# Side-chain swaps in a minibinder against pyrimidine/purine nucleoside phosphorylase

The target is a bacterial pyrimidine/purine nucleoside phosphorylase.

Target sequence: MAERIQGVDVAMLGNIYLDGKVQSRSVFFADGSRKTLGVMLPGEYFFDVGDREVMEITAGAFEVQLPGETAWKPFPAGTSFELPPNTKYGIRCAEISQYLCSYYK

Starting minibinder sequence: GRVLDFNLPKPRTYEEYLEEVKEIYRELEAEGREPSYYALIKEFARRNGVSESELMENPDFQMLLMRVLGP

Computed backbone of the complex, before any changes:
């Protein structure tokens, strides 16, 4: 896993969700694409997806209830999963965990 | 859908608030401005007469922003 993203603009203001339980920072690449680097505190969350997403786990571990599924699947650091647009999913972690999210139209 | 009240005279549903946030997003893009987390909060606050800090501290509004911007 790369320790740094290079050649990006970083948003000065972070994205603060659920009173800080989920927080992220937008980064912008030269090609105009955007990703977010995020942190989730321990908890169980259920989110709505807008544009298609790919979630890469960068630290810790999550369990994920993928759209349309009832089972929780493990996603430790170094793994990833895709979220179709306009779907819903569950995500949870027992320890502070981190991710990189990519967005596609 | 769920009705939300951000201290406005007429509460709106989640879907109505989401559509307004999406409209602001599109308008900022059309103006050549980045529709960032802060830009959306500032513009929504201005249009609705609500303080930016009230929005930033409101979990329901934070989730609307997450739906538009992603986690």
């Amino acid at each position: 896993m790369a320790e740094r993203i290079q050649g990006v603009d970083v948003a000065m203001l972070g994205n603060i969700y659920l009173d800080g339980k989920v927080q992220s920072r937008s980064v912008f690449f030269a090609d105009g694409s955007r990703k977010t680097l995020g942190v989730m505190l321990p908890g169980e969350y259920f989110f709505d997806v807008g544009d298609r997403e790919v979630m890469e786990i960068t630290a810790g571990a999550f369990e994920v209830q993928l759209p349309g599924e009832t089972a929780w699947k493990p996603f430790p650091a170094g793994t990833s999963f895709e979220l179709p647009p306009n779907t819903k999913y569950g995500i949870r972690c027992a320890e502070i965990s981190q991710y990189l999210c990519s967005y596609y139209k | 859908g769920r009705v939300l009240d951000f201290n406005l005279p007429k509460p709106r549903t989640y879907e109505e608030y989401l559509e307004e946030v999406k409209e602001i997003y599109r308008e900022l893009e059309a103006e050549g401005r980045e529709p960032s987390y802060y830009a959306l909060i500032k513009e929504f606050a201005r249009r609705n007469g609500v303080s930016e800090s009230e929005l930033m501290e409101n979990p329901d509004f934070q989730m609307l922003l997450m739906r538009v911007l992603g986690p």

Every structure and outcome below reflects a computed view of the interface, not a laboratory measurement.

## R67K and P71V

After R67K and P71V, the predicted affinity is much lower than that of the starting design, the first baseline. In the baseline, binder Arg67 in helix 4 lies against target Asp48, Val49 and Gly50 and hydrogen-bonds to Asn86. The binder's last residue, Pro71, rests on target Tyr99, Cys101 and Tyr103, with backbone hydrogen bonds to Ser24 and Tyr99. The mutant cannot be placed reliably on the target, and either swap could be responsible.

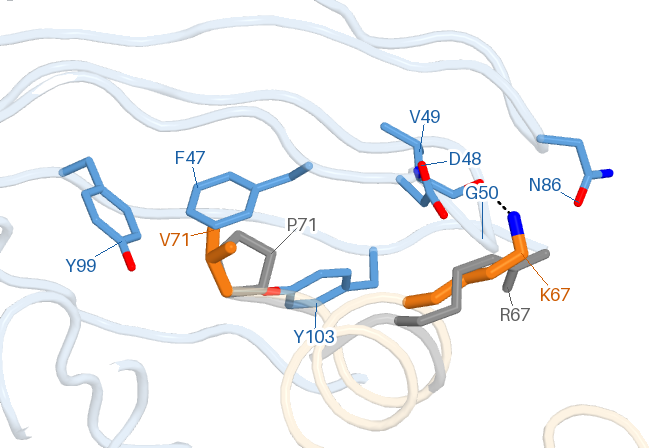
R67K and P71V, with old side chains in gray, new ones in orange, and target residues including Asp48, Asn86, Tyr99 and Tyr103 in blue. Dashes in these pictures mark polar contacts in a single prediction; the text goes by what most predictions agree on, which may be fewer bonds.

## R67H

With R67H, predicted binding stays about where it is. The shorter histidine still meets target Asp48 but gives up Val49, Gly50 and the hydrogen bond to Asn86. Those contacts therefore seem to add little, and the baseline keeps its arginine.

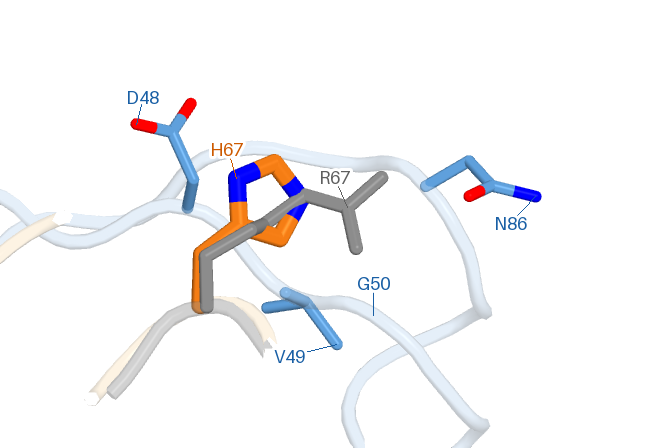
R67H with target Asp48, Val49, Gly50 and Asn86.

## M63L

As far as predicted binding goes, M63L is beneficial, and this mutant becomes the baseline. Both side chains reach from helix 4 to target Leu18 and Phe47, while neighboring binder Gln62 loses a hydrogen bond to the backbone of target Asp19. No new contact explains the gain, though leucine, branched and less flexible than methionine, may fit this hydrophobic patch at a smaller entropic cost.

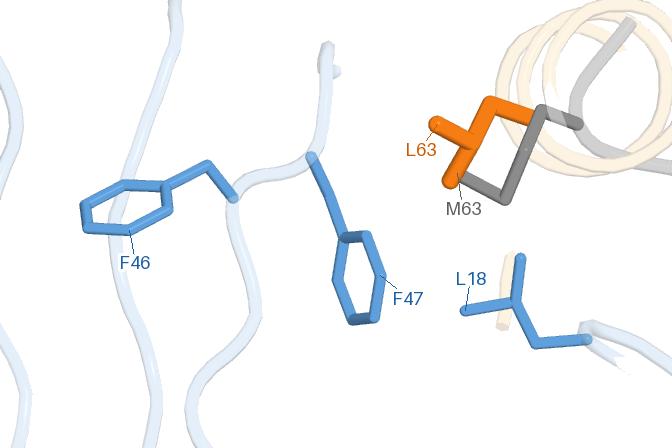
M63L with target Leu18, Phe46 and Phe47.

## L69Q

Judged against the baseline, the L69Q mutant has a looser predicted hold on the target. Binder Leu69, at the end of helix 4, engages target Arg34 through a backbone hydrogen bond. Glutamine retains this and adds another to target Tyr17. The new bond may not repay the cost of stripping water from a polar side chain, and leucine stays.

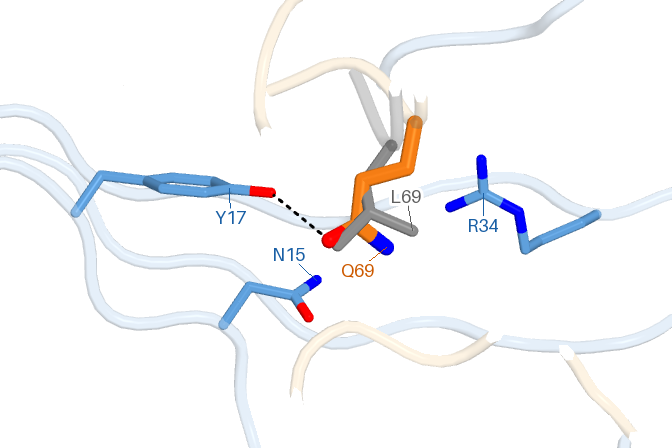
L69Q with target Asn15, Tyr17 and Arg34.

## L69T

L69T is flagged for a possible loss of predicted affinity and is not adopted. Like glutamine, threonine preserves the backbone bond to target Arg34 and gains a hydrogen bond to Tyr17. Polar residues of different sizes thus fare alike, which suggests that leucine's hydrophobic bulk, or its support of the helix, matters more than bonding to Tyr17.

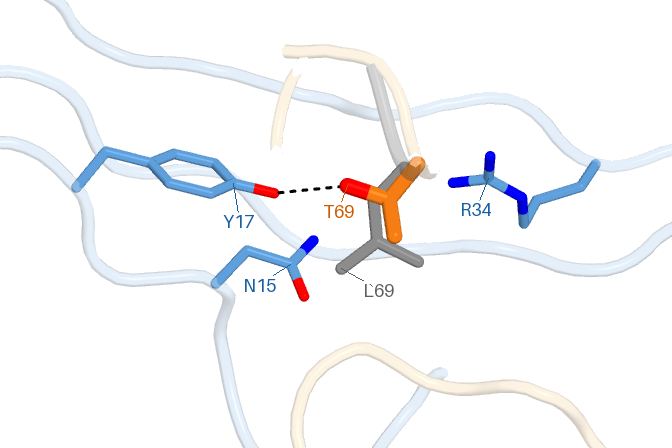
L69T with target Asn15, Tyr17 and Arg34.

## Y38R

Compared with the baseline, Y38R confers diminished binding in the prediction, so tyrosine remains. Either residue leans from helix 2 onto target Leu13, but the surroundings shift. Binder Glu29 gains a salt bridge with target Lys105, whereas binder Tyr37 no longer rests on target Ile16, binder Leu63 leaves target Phe47, and binder Tyr14 loses its hydrogen bond to target Asp48. An aromatic ring probably seats the helix on Leu13 better than a flexible, charged chain does.

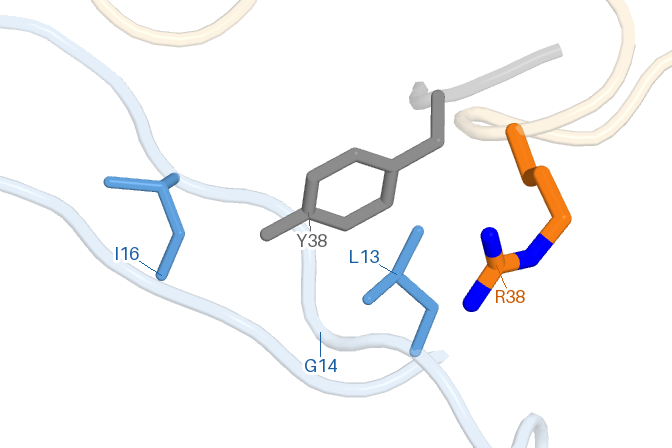
Y38R with target Leu13, Gly14 and Ile16.

## S36N

After S36N, the modelled affinity is higher, and the swap joins M63L in the baseline. Binder Ser36, in the loop before helix 2, has no consistent partner on the target, and asparagine only grazes Leu13. Elsewhere, binder Pro71 gains contact with target Glu53 and loses its backbone bond to Tyr99, while binder Glu34 parts from target Phe28. A small change in how the binder sits may be at work, but the contacts offer no clear cause.

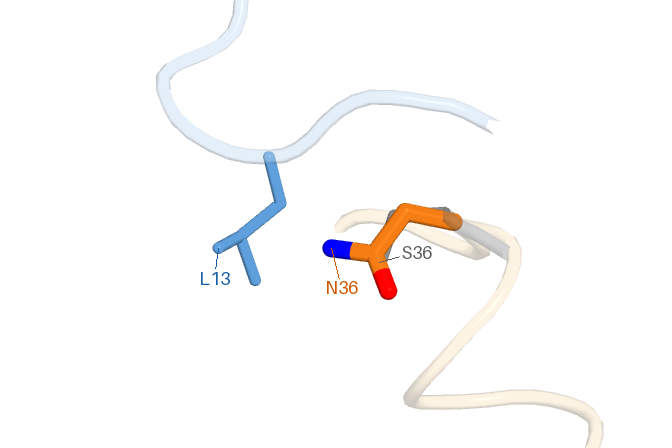
S36N with target Leu13.

## Y14F and P59K

What Y14F and P59K do to predicted binding is leave it roughly unchanged. In helix 1, phenylalanine lacks the hydroxyl of binder Tyr14, so a hydrogen bond to target Asp48 dwindles to a marginal contact. In helix 4, lysine lies against target Leu18, which binder Pro59 only brushes. The effects may cancel or may both be small, and neither swap is carried forward.

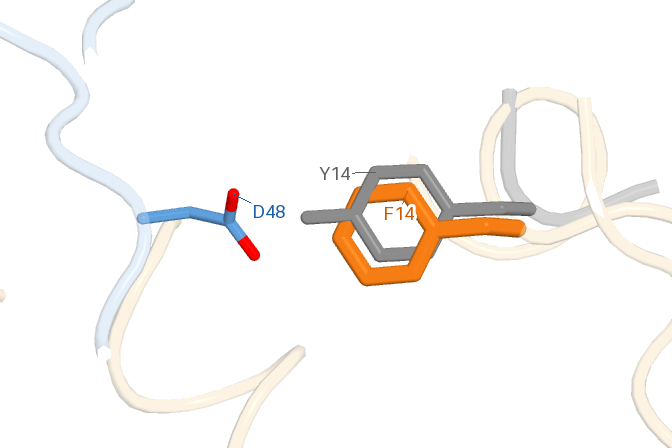
Y14F with target Asp48.

## L65A and R67P

For predicted binding, L65A with R67P is strongly detrimental, and the baseline stands. Binder position 65 only skims target Tyr17 with either side chain. Pro67 keeps target Asp48 but loses Val49, Gly50 and Asn86, as histidine does without penalty. More telling may be that binder Tyr37 loses its contacts with target Asn15 and Ile16, including its hydrogen bond. Proline could distort helix 4 and alanine could loosen the binder's own packing, but their effects cannot be separated.

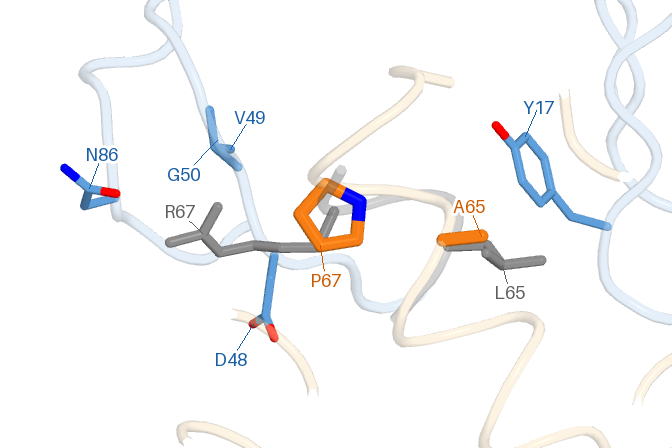
L65A and R67P with target Tyr17, Asp48, Val49, Gly50 and Asn86.

## L69V and P71E

Set beside the baseline, the mutant with L69V and P71E has a far looser predicted hold and is discarded. Baseline Leu69 bonds through its backbone to target Arg34, while Pro71 makes backbone bonds to target Ser24, Thr36 and Tyr103 and nestles among Glu53, Tyr99, Cys101 and Tyr103. No dependable binding arrangement emerges for the mutant. Glutamate might be repelled by Glu53, and valine is poorly suited to helices, so both swaps remain suspect.

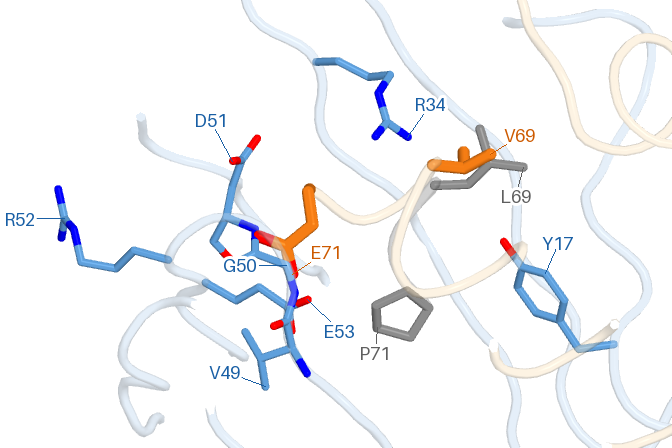
L69V and P71E, laid onto the earlier design's pose, with target residues including Tyr17, Arg34 and Glu53.

## Q62F

Q62F raises a flag for a large drop in predicted affinity, and glutamine is retained. Binder Gln62, in helix 4, hydrogen-bonds to the backbone of target Leu18, which a phenyl ring cannot do. The ring settles against target Tyr17, while binder Leu63 loses target Leu18 and binder Arg67 loses target Val49. The glutamine probably both satisfies a backbone polar group and keeps the helix aligned.

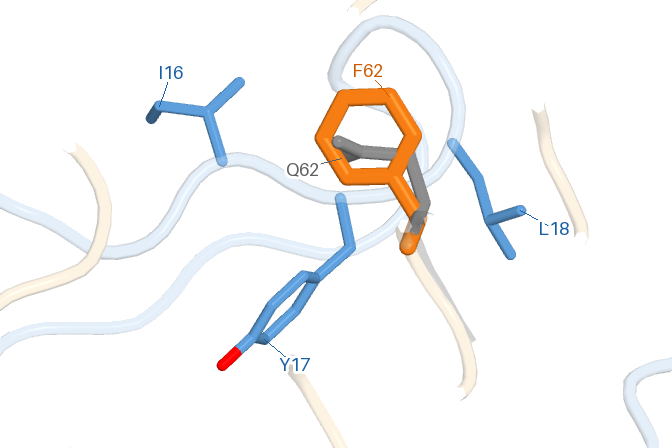
Q62F with target Ile16, Tyr17 and Leu18.

## K42R

Relative to the baseline, K42R confers no appreciable change in computed binding. Neither lysine nor arginine at this helix 2 position makes lasting contact with the target, and the charge is conserved. The baseline keeps Lys42.

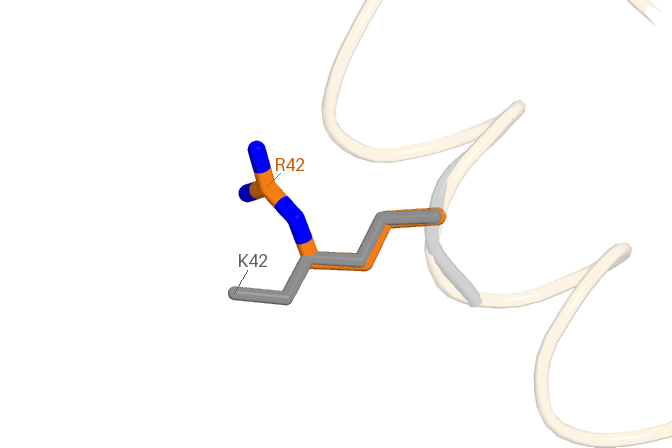
K42R, with no target residue near enough to draw.

## M56K and P59E

After M56K and P59E, the affinity is predicted to be higher, and both swaps enter the baseline. Binder position 56, in helix 3, stays clear of the target with either residue. Glu59 lies against target Leu18 more fully than proline does, although binder Arg67 loses target Val49. The added contact may help, but Lys59 makes it too in a mutant with no net gain. Exchanging methionine for lysine may instead suit the binder's own surface, so neither swap can claim the credit alone.

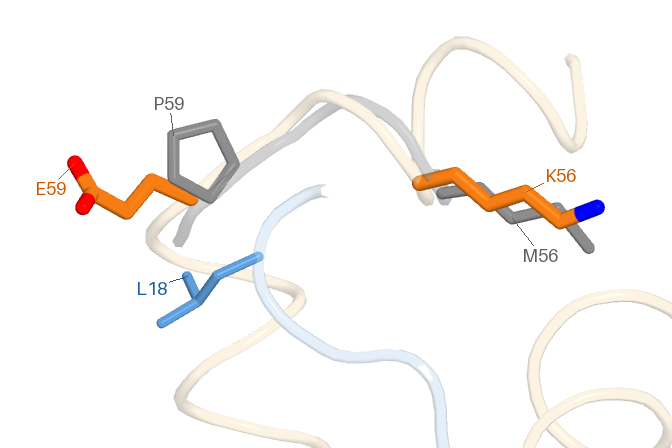
M56K and P59E with target Leu18.

## G70E

With G70E, predicted binding goes down sharply, and the swap is dropped. Binder Gly70, in the terminal loop, makes a backbone hydrogen bond to target Tyr17. Glutamate looks richer, bonding to target Tyr17, Ser24, Thr36 and Tyr103 and forming a salt bridge with Arg34. However, binder Pro71 surrenders its bonds to Ser24 and Thr36 and pairs with target Gly50, while binder Arg67 loses target Asn86. The glutamate appears to displace the chain end from its site, and burying its charge may add to the cost.

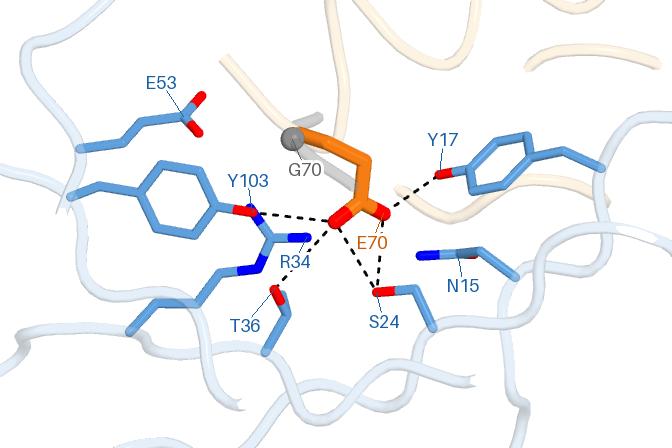
G70E with target residues including Tyr17, Ser24, Arg34, Thr36 and Tyr103.

## R2Q

As far as modelled binding is concerned, R2Q is about neutral, so arginine stays. Binder Arg2, in the N-terminal loop, forms a salt bridge with target Asp48 but also sits near the positive charge of target Lys88. Glutamine engages neither, and removing the attraction and the repulsion together may leave little net effect.

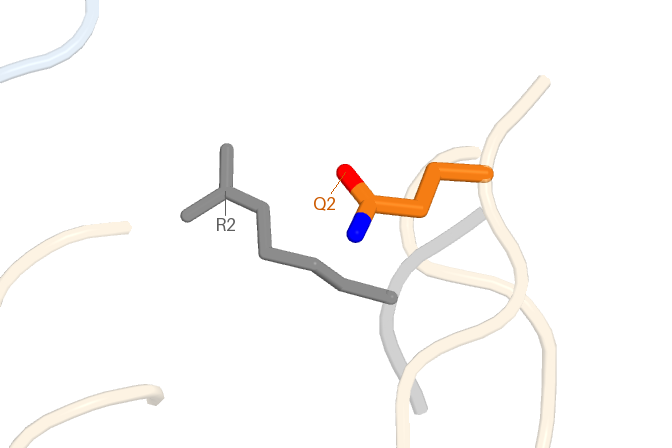
R2Q, with the old binder laid onto the new pose and no target residue near enough to draw.

## E59D

Judged against the baseline, the E59D mutant's predicted hold is neither appreciably firmer nor looser. Aspartate at binder position 59 preserves both the charge and the contact with target Leu18. The extra methylene of glutamate seems unimportant, and the baseline is unchanged.

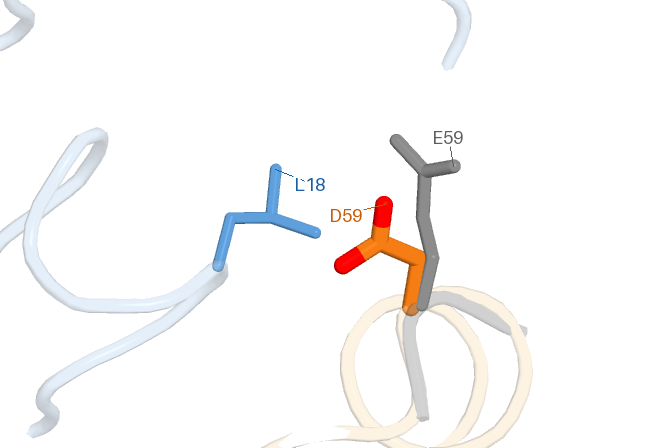
E59D with target Leu18.

## The final design and the target's preferences

The best design carries S36N, M56K, P59E and M63L. Its interface is modelled with confidence, and its predicted binding is much better than that of the starting design.

Final sequence: GRVLDFNLPKPRTYEEYLEEVKEIYRELEAEGREPNYYALIKEFARRNGVSESELKENEDFQLLLMRVLGP

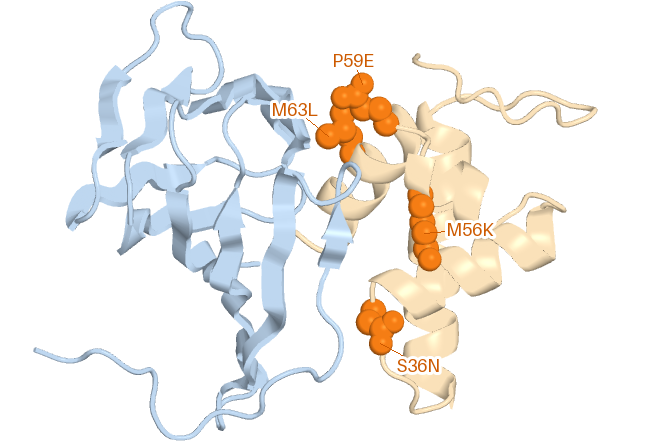
The final complex, with the target in pale blue, the binder in pale orange, and side chains that differ from the start as orange spheres.

The predictions favor a binder whose helix 4 covers target Tyr17, Leu18, Val22 and Phe47 with hydrophobic side chains. Leucine is preferred to methionine at binder position 63, and Met66, never varied, lies on the same surface. Beside them, position 62 favors glutamine, which bonds to the backbone of target Leu18, over an aromatic ring. In helix 2, binder Tyr37, also never varied, engages target Asn15 to Tyr17, and tyrosine is preferred to arginine at position 38, against target Leu13. Asparagine is favored at position 36, as is the pairing of Lys56 with an acidic residue at 59.

At the binder's C terminus, the predictions favor Leu69, Gly70 and Pro71, whose backbone bonds reach target Tyr17, Ser24, Arg34, Thr36 and Tyr103. The case for Pro71 is less direct, since it is only ever replaced alongside another residue. Binder positions 2, 42 and 67 tolerate glutamine, arginine and histidine respectively. The predictions argue against polar side chains at 69, glutamate at 70 and, more tentatively, proline in the middle of helix 4. At this chain end, they favor preserving the backbone's fit over adding side-chain hydrogen bonds.